Client: The target is the gliding motility lipoprotein GldH from Bacteroidota: MKKIFLFTMIALFFAGCAKKGNVYEEYYSFDNGLWERFQKLDFEIPVEKPGKLYDIIMVLEYDVNFPEDKIPFHIIMEMPNGEERIKEYHPRIRSHKGSIYGKIEDGKATQEVVLRTKHSFQEEGTAKINIECFYPKYTIKGIYSVGIVMRRSEKE

The starting nanobody, numbered sequentially: QVQLVESGGGLVQAGGSLRLSCAASESILSFRSIGWFRQAPGPEREFVATIDPRDGWIYYRNSVKGRFTISRDNAKNTVYLQMNNMKPEDTAVYYCAASTSDPSSDEEKYAYWGQGTQVTVSS

This is the structural model for those sequences.
Amino acid sequence: MKKIFLFTMIALFFAGCAKKGNVYEEYYSFDNGLWERFQKLDFEIPVEKPGKLYDIIMVLEYDVNFPEDKIPFHIIMEMPNGEERIKEYHPRIRSHKGSIYGKIEDGKATQEVVLRTKHSFQEEGTAKINIECFYPKYTIKGIYSVGIVMRRSEKE
Amino acid sequence: QVQLVESGGGLVQAGGSLRLSCAASESILSFRSIGWFRQAPGPEREFVATIDPRDGWIYYRNSVKGRFTISRDNAKNTVYLQMNNMKPEDTAVYYCAASTSDPSSDEEKYAYWGQGTQVTVSS
Repeated sequence: MKKIFLFTMIALFFAGCAKKGNVYEEYYSFDNGLWERFQKLDFEIPVEKPGKLYDIIMVLEYDVNFPEDKIPFHIIMEMPNGEERIKEYHPRIRSHKGSIYGKIEDGKATQEVVLRTKHSFQEEGTAKINIECFYPKYTIKGIYSVGIVMRRSEKE
Repeated sequence: QVQLVESGGGLVQAGGSLRLSCAASESILSFRSIGWFRQAPGPEREFVATIDPRDGWIYYRNSVKGRFTISRDNAKNTVYLQMNNMKPEDTAVYYCAASTSDPSSDEEKYAYWGQGTQVTVSS
């Protein structure tokens, strides 16, 4: 199981503004785009400033020819106090007209999918995110990475 | 003022199922948490389940996971609690509760409450 620390390419364009720092960023990469369905993805997020507002984002890298328009995820977020929150989410990666939503580079697309905005943690400690894909094959072909990014929320 | 009205309570045999509804008088999208507490004979209400109607994140009391399912219909401003495989210890008055704050098991975080609906599970 590999983790890749992703640094944003946007830093090459000062006029595009350097991003505010992500407070958390971790990725799982799948060799040759092969994700074994029963491999659960675990992310451990240190929460140092409870009471602040965060956006929690899943980052997907997939083949532009991935055969489905949606990817079915089951997501559990465990708060620092052990309380679990659950989301079943099927983000769309392709429009009804067939256009890929992600930013395309070399036959791969990268897409940010918002899991939650303006999330407030009640306690410091470690929050955990577990992601499973409920795709109906033992090996999921055409997903190259799945990551979690956490950022401070923008002011309204 | 927001009103929450529960319905669907009643008598059910152990192992049976029951579905509760909570209709809100205004849009439930104004809340970050809306769901259910229950009170058996005794002093305290206990948390059951809540959903954030904006993004669908759900929080369950551990003892009801796998048996109860919370859902919502934002167009109808309604939240549902599907209770399966019910046990005598599920007998309680069930209250709908809502908050503009993030989900919590602490009843004091909830400013809006319904009047309750009785659920009785017989052996």

Consultant: Every structure and binding outcome here is computed rather than measured.

Client: The binder's Tyr59 hydrogen-bonds to target Glu83, while its Asp102 pairs with target Arg116 and bonds to Ser120's backbone. What would you expect from p.Tyr59Phe + p.Asp102Tyr?

Consultant: Weaker predicted binding. Phe59 still packs but has no hydroxyl for Glu83. Tyr102 reaches target Lys118, His119 and Ser120 but gives up the salt bridge. The lost polar contacts probably outweigh the added packing.

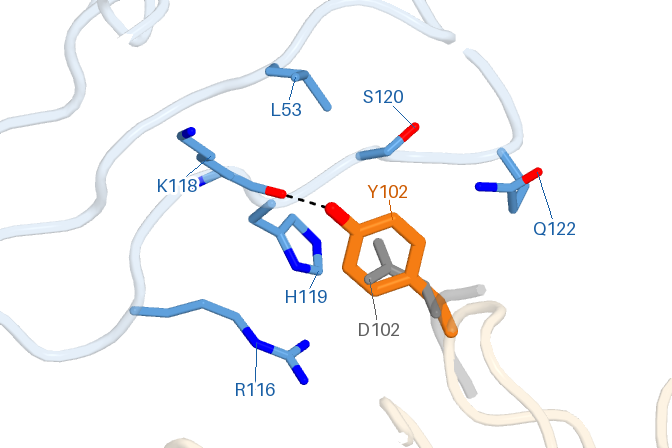
p.Asp102Tyr near target Arg116, His119 and Ser120, with old side chains gray, new ones orange and target residues blue. The close-ups each come from a single predicted structure, whose polar contacts are dashed; the discussion ignores those that don't recur across predictions.

Client: Gly56 grazes target Ile86, Ile58 bonds to its backbone, and Pro103 brushes target Arg85 and Arg116. Does p.Gly56Leu + p.Ile58Val + p.Pro103Glu help, or is it a liability?

Consultant: It improves predicted binding and becomes the parent. Val58 adds packing on Ile86, and Glu103 pairs with both arginines, though Asp102 loses its salt bridge. Charge matching plausibly helps, but no mutation is isolated.

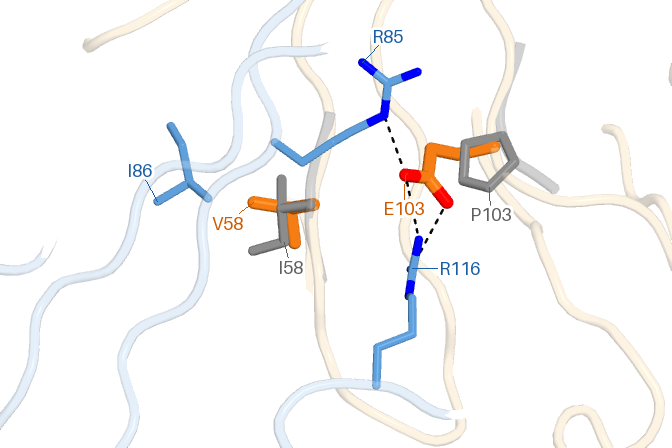
p.Ile58Val and p.Pro103Glu beside target Arg85, Ile86 and Arg116.

Client: Arg54 skims target Thr117. Trp57 lies against target Ile75, Met77, Arg85, Ile86, Lys87 and Arg116, and bonds to Leu115's backbone. Summarise the consequence of p.Arg54Pro + p.Trp57Phe.

Consultant: Greatly reduced predicted binding, with no reliable docking. Phenylalanine is smaller and lacks tryptophan's ring NH donor, while proline may distort CDR2.

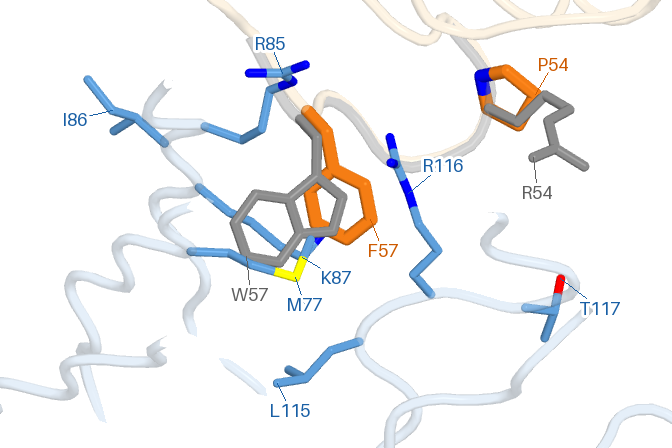
p.Trp57Phe and p.Arg54Pro overlaid on the parent's pose, near target Met77, Leu115 and Thr117.

Client: Asp55 pairs with target Arg116, and Asp102 bonds to target Ser120's backbone. Does p.Asp55Val + p.Asp102Glu improve binding?

Consultant: No, it is predicted to be far worse. Val55 keeps a backbone bond to target Lys87 but cannot form the salt bridge, and the longer Glu102 misses the Ser120 bond. Both losses may matter.

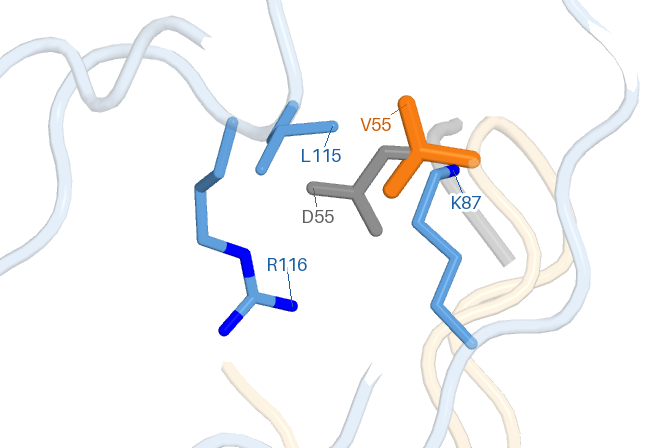
p.Asp55Val beside target Lys87, Leu115 and Arg116.

Client: Asp52 and Asp55 both pair with target Arg116, and Tyr59 rests on target Glu83 and Arg85. Gain, loss or no change from p.Asp52Tyr + p.Asp55Asn + p.Tyr59Lys?

Consultant: A large predicted loss, with no dependable pose. Removing two negative charges around Arg116 is a likely cause, and Lys59 may also repel Arg85.

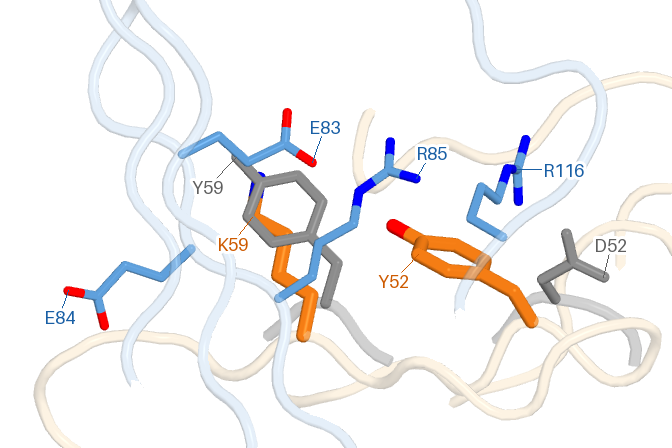
p.Tyr59Lys and p.Asp52Tyr with target Glu83, Arg85 and Arg116.

Client: Arg32 bonds to target Lys118's backbone, close to the like-charged Arg116. Leu56 grazes target Ile86, and Trp57 and Tyr59 sit as before. Up, down or flat for p.Arg32Asp + p.Leu56Trp + p.Trp57Glu + p.Tyr59Lys?

Consultant: Sharply down in the prediction, and the placement is uncertain. Any relief of repulsion at 32 probably cannot offset losing Trp57's broad packing.

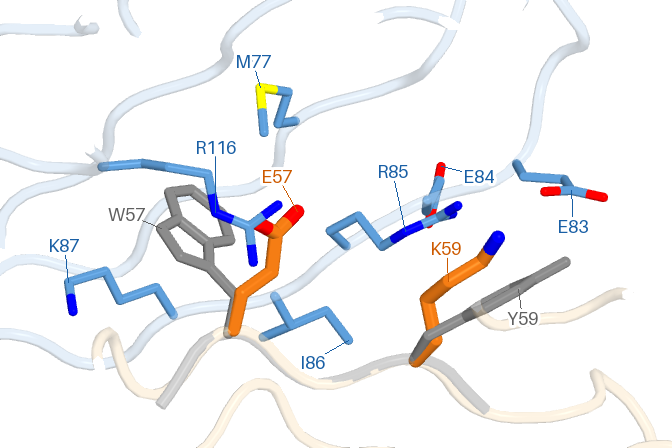
p.Trp57Glu and p.Tyr59Lys overlaid on the parent's pose, near target Met77, Glu83 and Arg85.

Client: Take Asp55's salt bridge to target Arg116 and Tyr59's bond to target Glu83. What would you expect from p.Asp55Thr + p.Tyr59His?

Consultant: Expect much weaker binding. Thr55 has no salt bridge, His59 bonds to target Arg85 instead, and binder residues 102 and 103 each lose a contact. A small polar group may be a poor substitute for aspartate.

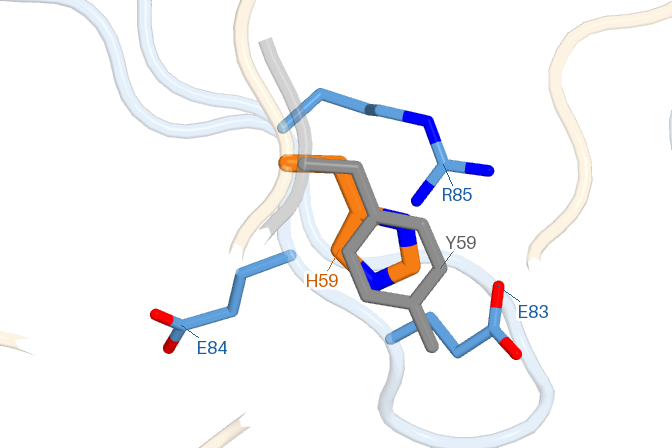
p.Tyr59His beside target Glu83, Glu84 and Arg85.

Client: Asp55, Trp57 and Glu103 all contact target Arg116, and the last two also touch Arg85. Is p.Asp55Trp + p.Trp57Asp + p.Glu103Leu an improvement or a liability?

Consultant: A severe predicted liability, leaving no credible pose. Swapping the ring and the acid keeps CDR2's composition but presumably misplaces both, and Leu103 removes another charge partner.

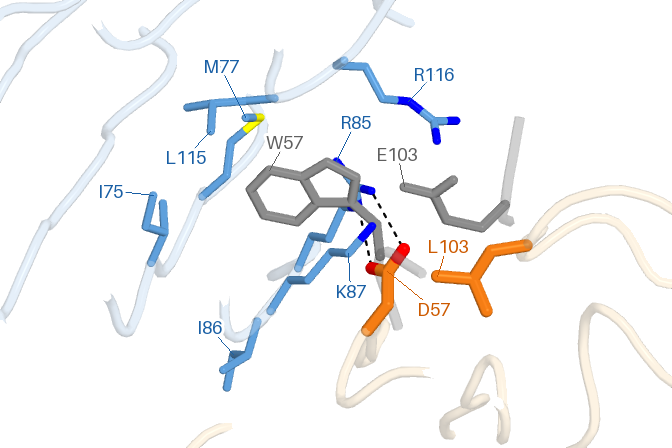
p.Trp57Asp and p.Glu103Leu with target Met77, Arg85 and Arg116.

Client: Arg32 bonds to target Lys118, Tyr59 bonds to target Glu83, Ser105 just reaches Glu83, and Lys109 has no steady partner. Summarise p.Arg32Leu + p.Tyr59Ile + p.Ser105Pro + p.Lys109Met.

Consultant: Much reduced predicted binding, without a trustworthy complex. These nonpolar side chains cannot replace the hydrogen bonds, and proline may reshape CDR3.

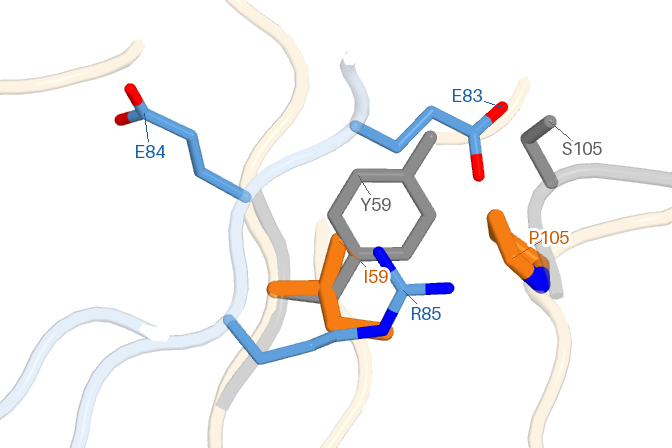
p.Tyr59Ile and p.Ser105Pro overlaid on the parent's pose, near target Glu83 and Arg85.

Client: Asp52 pairs with target Arg116, and Val58 packs against target Ile86. Does p.Asp52Glu + p.Val58Leu improve binding?

Consultant: No, predicted binding is far worse. Glu52 keeps its salt bridge, but Asp55 loses its own, and Leu58 retains only the backbone bond. Tyr59 and Asp102 lose hydrogen bonds too. Side-chain length seems to matter even when the chemistry is conserved.

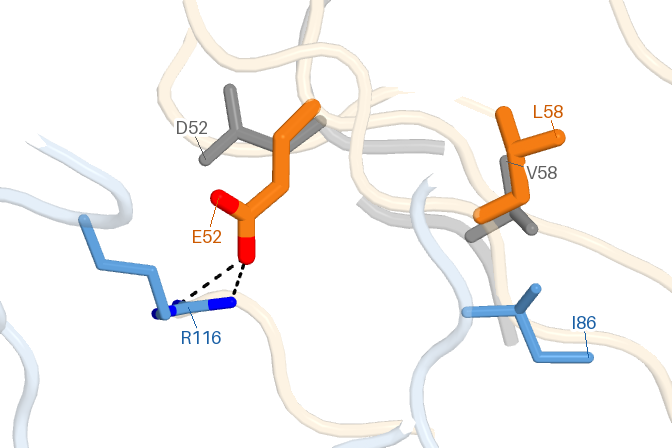
p.Val58Leu and p.Asp52Glu beside target Ile86 and Arg116.

Client: Arg32, Asp52 and Trp57 surround target Arg116, with Val58 on target Ile86. Gain, loss or no change from p.Arg32Gln + p.Asp52Trp + p.Trp57Tyr + p.Val58Ile?

Consultant: A heavy predicted loss, with no convincing docking. The starting design already has Ile58, so the others are likelier causes: Trp52 puts bulk where an acid was, and Tyr57 offers a smaller ring.

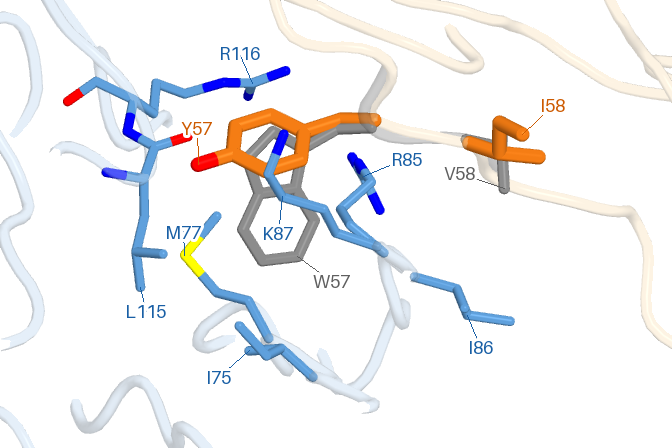
p.Trp57Tyr and p.Val58Ile overlaid on the parent's pose, near target Met77, Ile86 and Arg116.

Client: Tyr59 packs on target Glu83 and Arg85 and bonds to the former, while Thr100 has no steady contact. Up, down or flat for p.Tyr59Asn + p.Thr100Asn?

Consultant: Up in the prediction, so this is the new parent. Asn59 keeps the Glu83 bond, and Asn100 has no stable partner. Asp55 trades its salt bridge for packing on target Arg116 and bonding to Thr117, whose backbone Arg32 also regains. A smaller residue at 59 may let the loops settle differently.

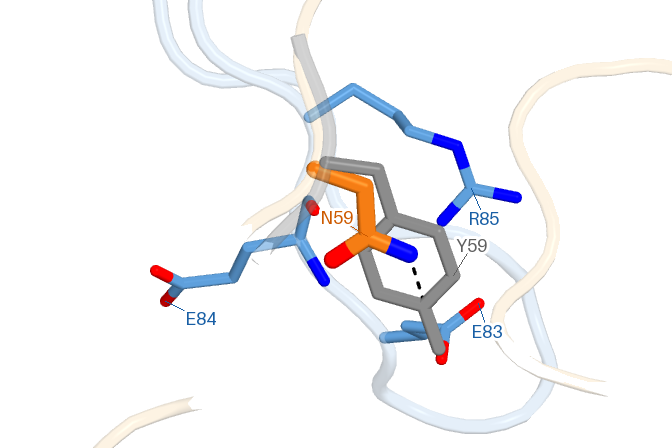
p.Tyr59Asn beside target Glu83, Glu84 and Arg85.

Client: Leu56 lightly touches target Ile86 and Lys87, and Ser104 brushes target Glu83 and Arg85. What would you expect from p.Leu56Ile + p.Ser104Asn?

Consultant: Expect much weaker binding. Ile56 remains peripheral and Asn104 bonds to target Gln122, but Asp55 loses a Thr117 bond and Asp102 loses the salt bridge it has with Arg85 in this parent. The new bond may pull CDR3 out of position.

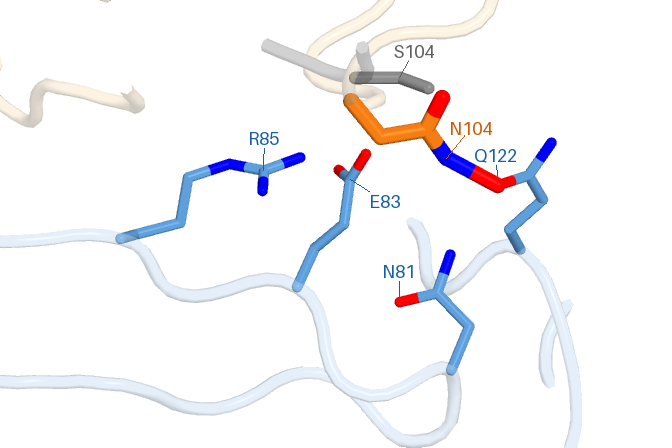
p.Ser104Asn with target Glu83, Arg85 and Gln122.

Client: Arg54 skims target Thr117, Asp102 pairs with target Arg85, and Ser101 and Glu108 lack steady contacts. Does p.Arg54Gly + p.Ser101Glu + p.Asp102Gln + p.Glu108Ser help or hurt?

Consultant: It improves predicted binding and is carried forward. Gln102 packs on target Ser120 and bonds to its backbone; the other three make no lasting contact. Asp55 leaves Thr117 and pairs with Arg116 again, and binder Tyr60 packs on target Ile86. Removing Arg54's charge may also suit this basic patch, though the credit cannot be divided.

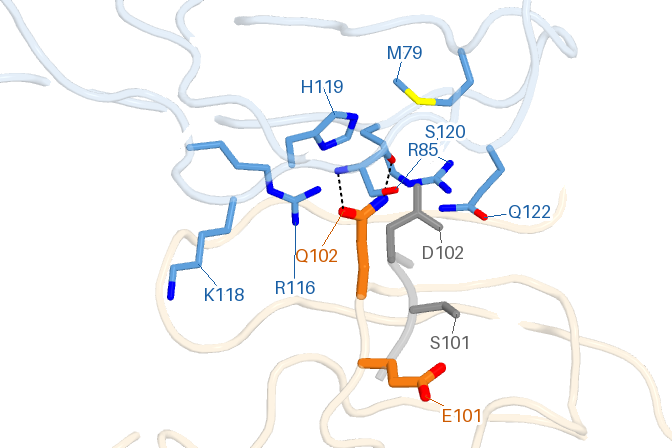
p.Asp102Gln and p.Ser101Glu near target Arg85, Arg116 and Ser120.

Client: Arg32 bonds to the backbone of target Thr117 and Lys118, Asp55 pairs with target Arg116, and Glu103 with Arg85 and Arg116. Summarise p.Arg32Ile + p.Asp55Glu + p.Glu103Asp.

Consultant: Greatly reduced predicted binding. Asp103 keeps both salt bridges, but Ile32 disengages, Glu55 bonds to Thr117 instead of pairing with Arg116, and Gln102 and Tyr60 lose their contacts. Arg32's backbone bonds may be worth more than its repulsion costs.

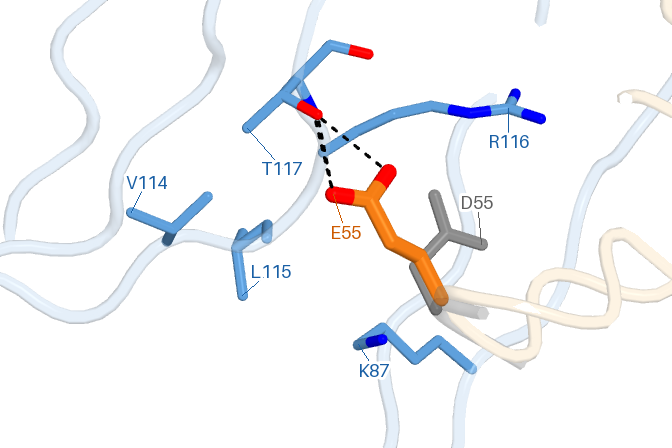
p.Asp55Glu beside target Lys87, Arg116 and Thr117.

Client: Arg32 holds that same target backbone, Asn59 now rests on target Arg85, Gln102 meets Ser120, and Glu103 bridges both arginines. Does p.Arg32Lys + p.Asn59Tyr + p.Gln102Asp + p.Glu103Leu improve binding?

Consultant: No, it is predicted to be worse. Tyr59 bonds to target Glu83 and Asp102 pairs with Arg116, but Lys32 makes no steady contact, and Leu103 stays against Arg85 without either salt bridge. Positive charge alone apparently cannot replace arginine's hydrogen bonding.

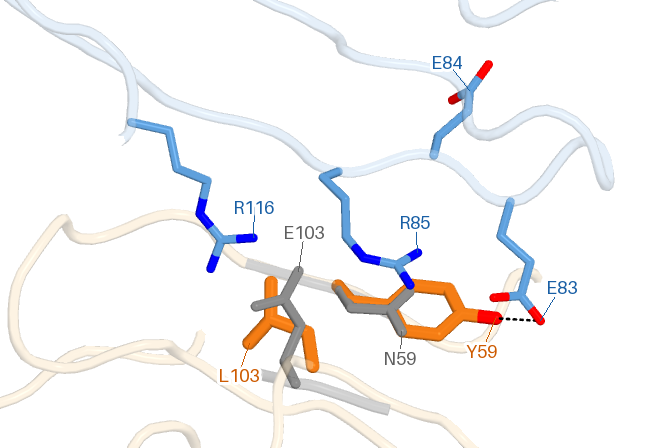
p.Asn59Tyr and p.Glu103Leu with target Glu83, Arg85 and Arg116.

Client: Which design is best overall?

Consultant: The parent that gained Gln102. It has a confidently modelled interface and is predicted to bind far better than the start: QVQLVESGGGLVQAGGSLRLSCAASESILSFRSIGWFRQAPGPEREFVATIDPGDLWVNYRNSVKGRFTISRDNAKNTVYLQMNNMKPEDTAVYYCAASNEQESSDESKYAYWGQGTQVTVSS

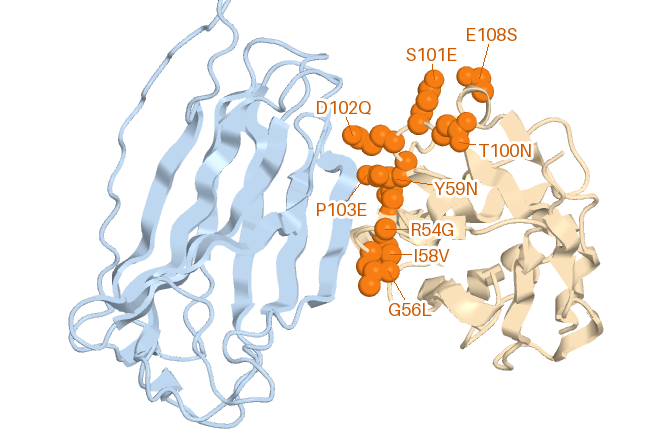
The final complex, target pale blue and binder pale orange, with side chains that differ from the start as orange spheres.

Client: What does this target want from a binder?

Consultant: The predictions favor acids of the right length around its arginines: Asp52 and Asp55 at Arg116, and Glu103 spanning Arg85 and Arg116. They favor Trp57 across the target's strands, with Val58 pairing backbone to backbone with Ile86 and Tyr60 packing alongside. Arg32 and Gln102 supply hydrogen bonds to the target's Thr117–Ser120 loop. At the other edge, compact Asn59 rests on target Arg85, Lys65 pairs with Glu84, and Ser105 bonds to Glu83.

They argue against neutralizing or resizing those acids, or replacing Arg32 or Trp57; every variant that changes Trp57 loses a reliable pose. Since mutations always come in groups, these single-position preferences remain inferences.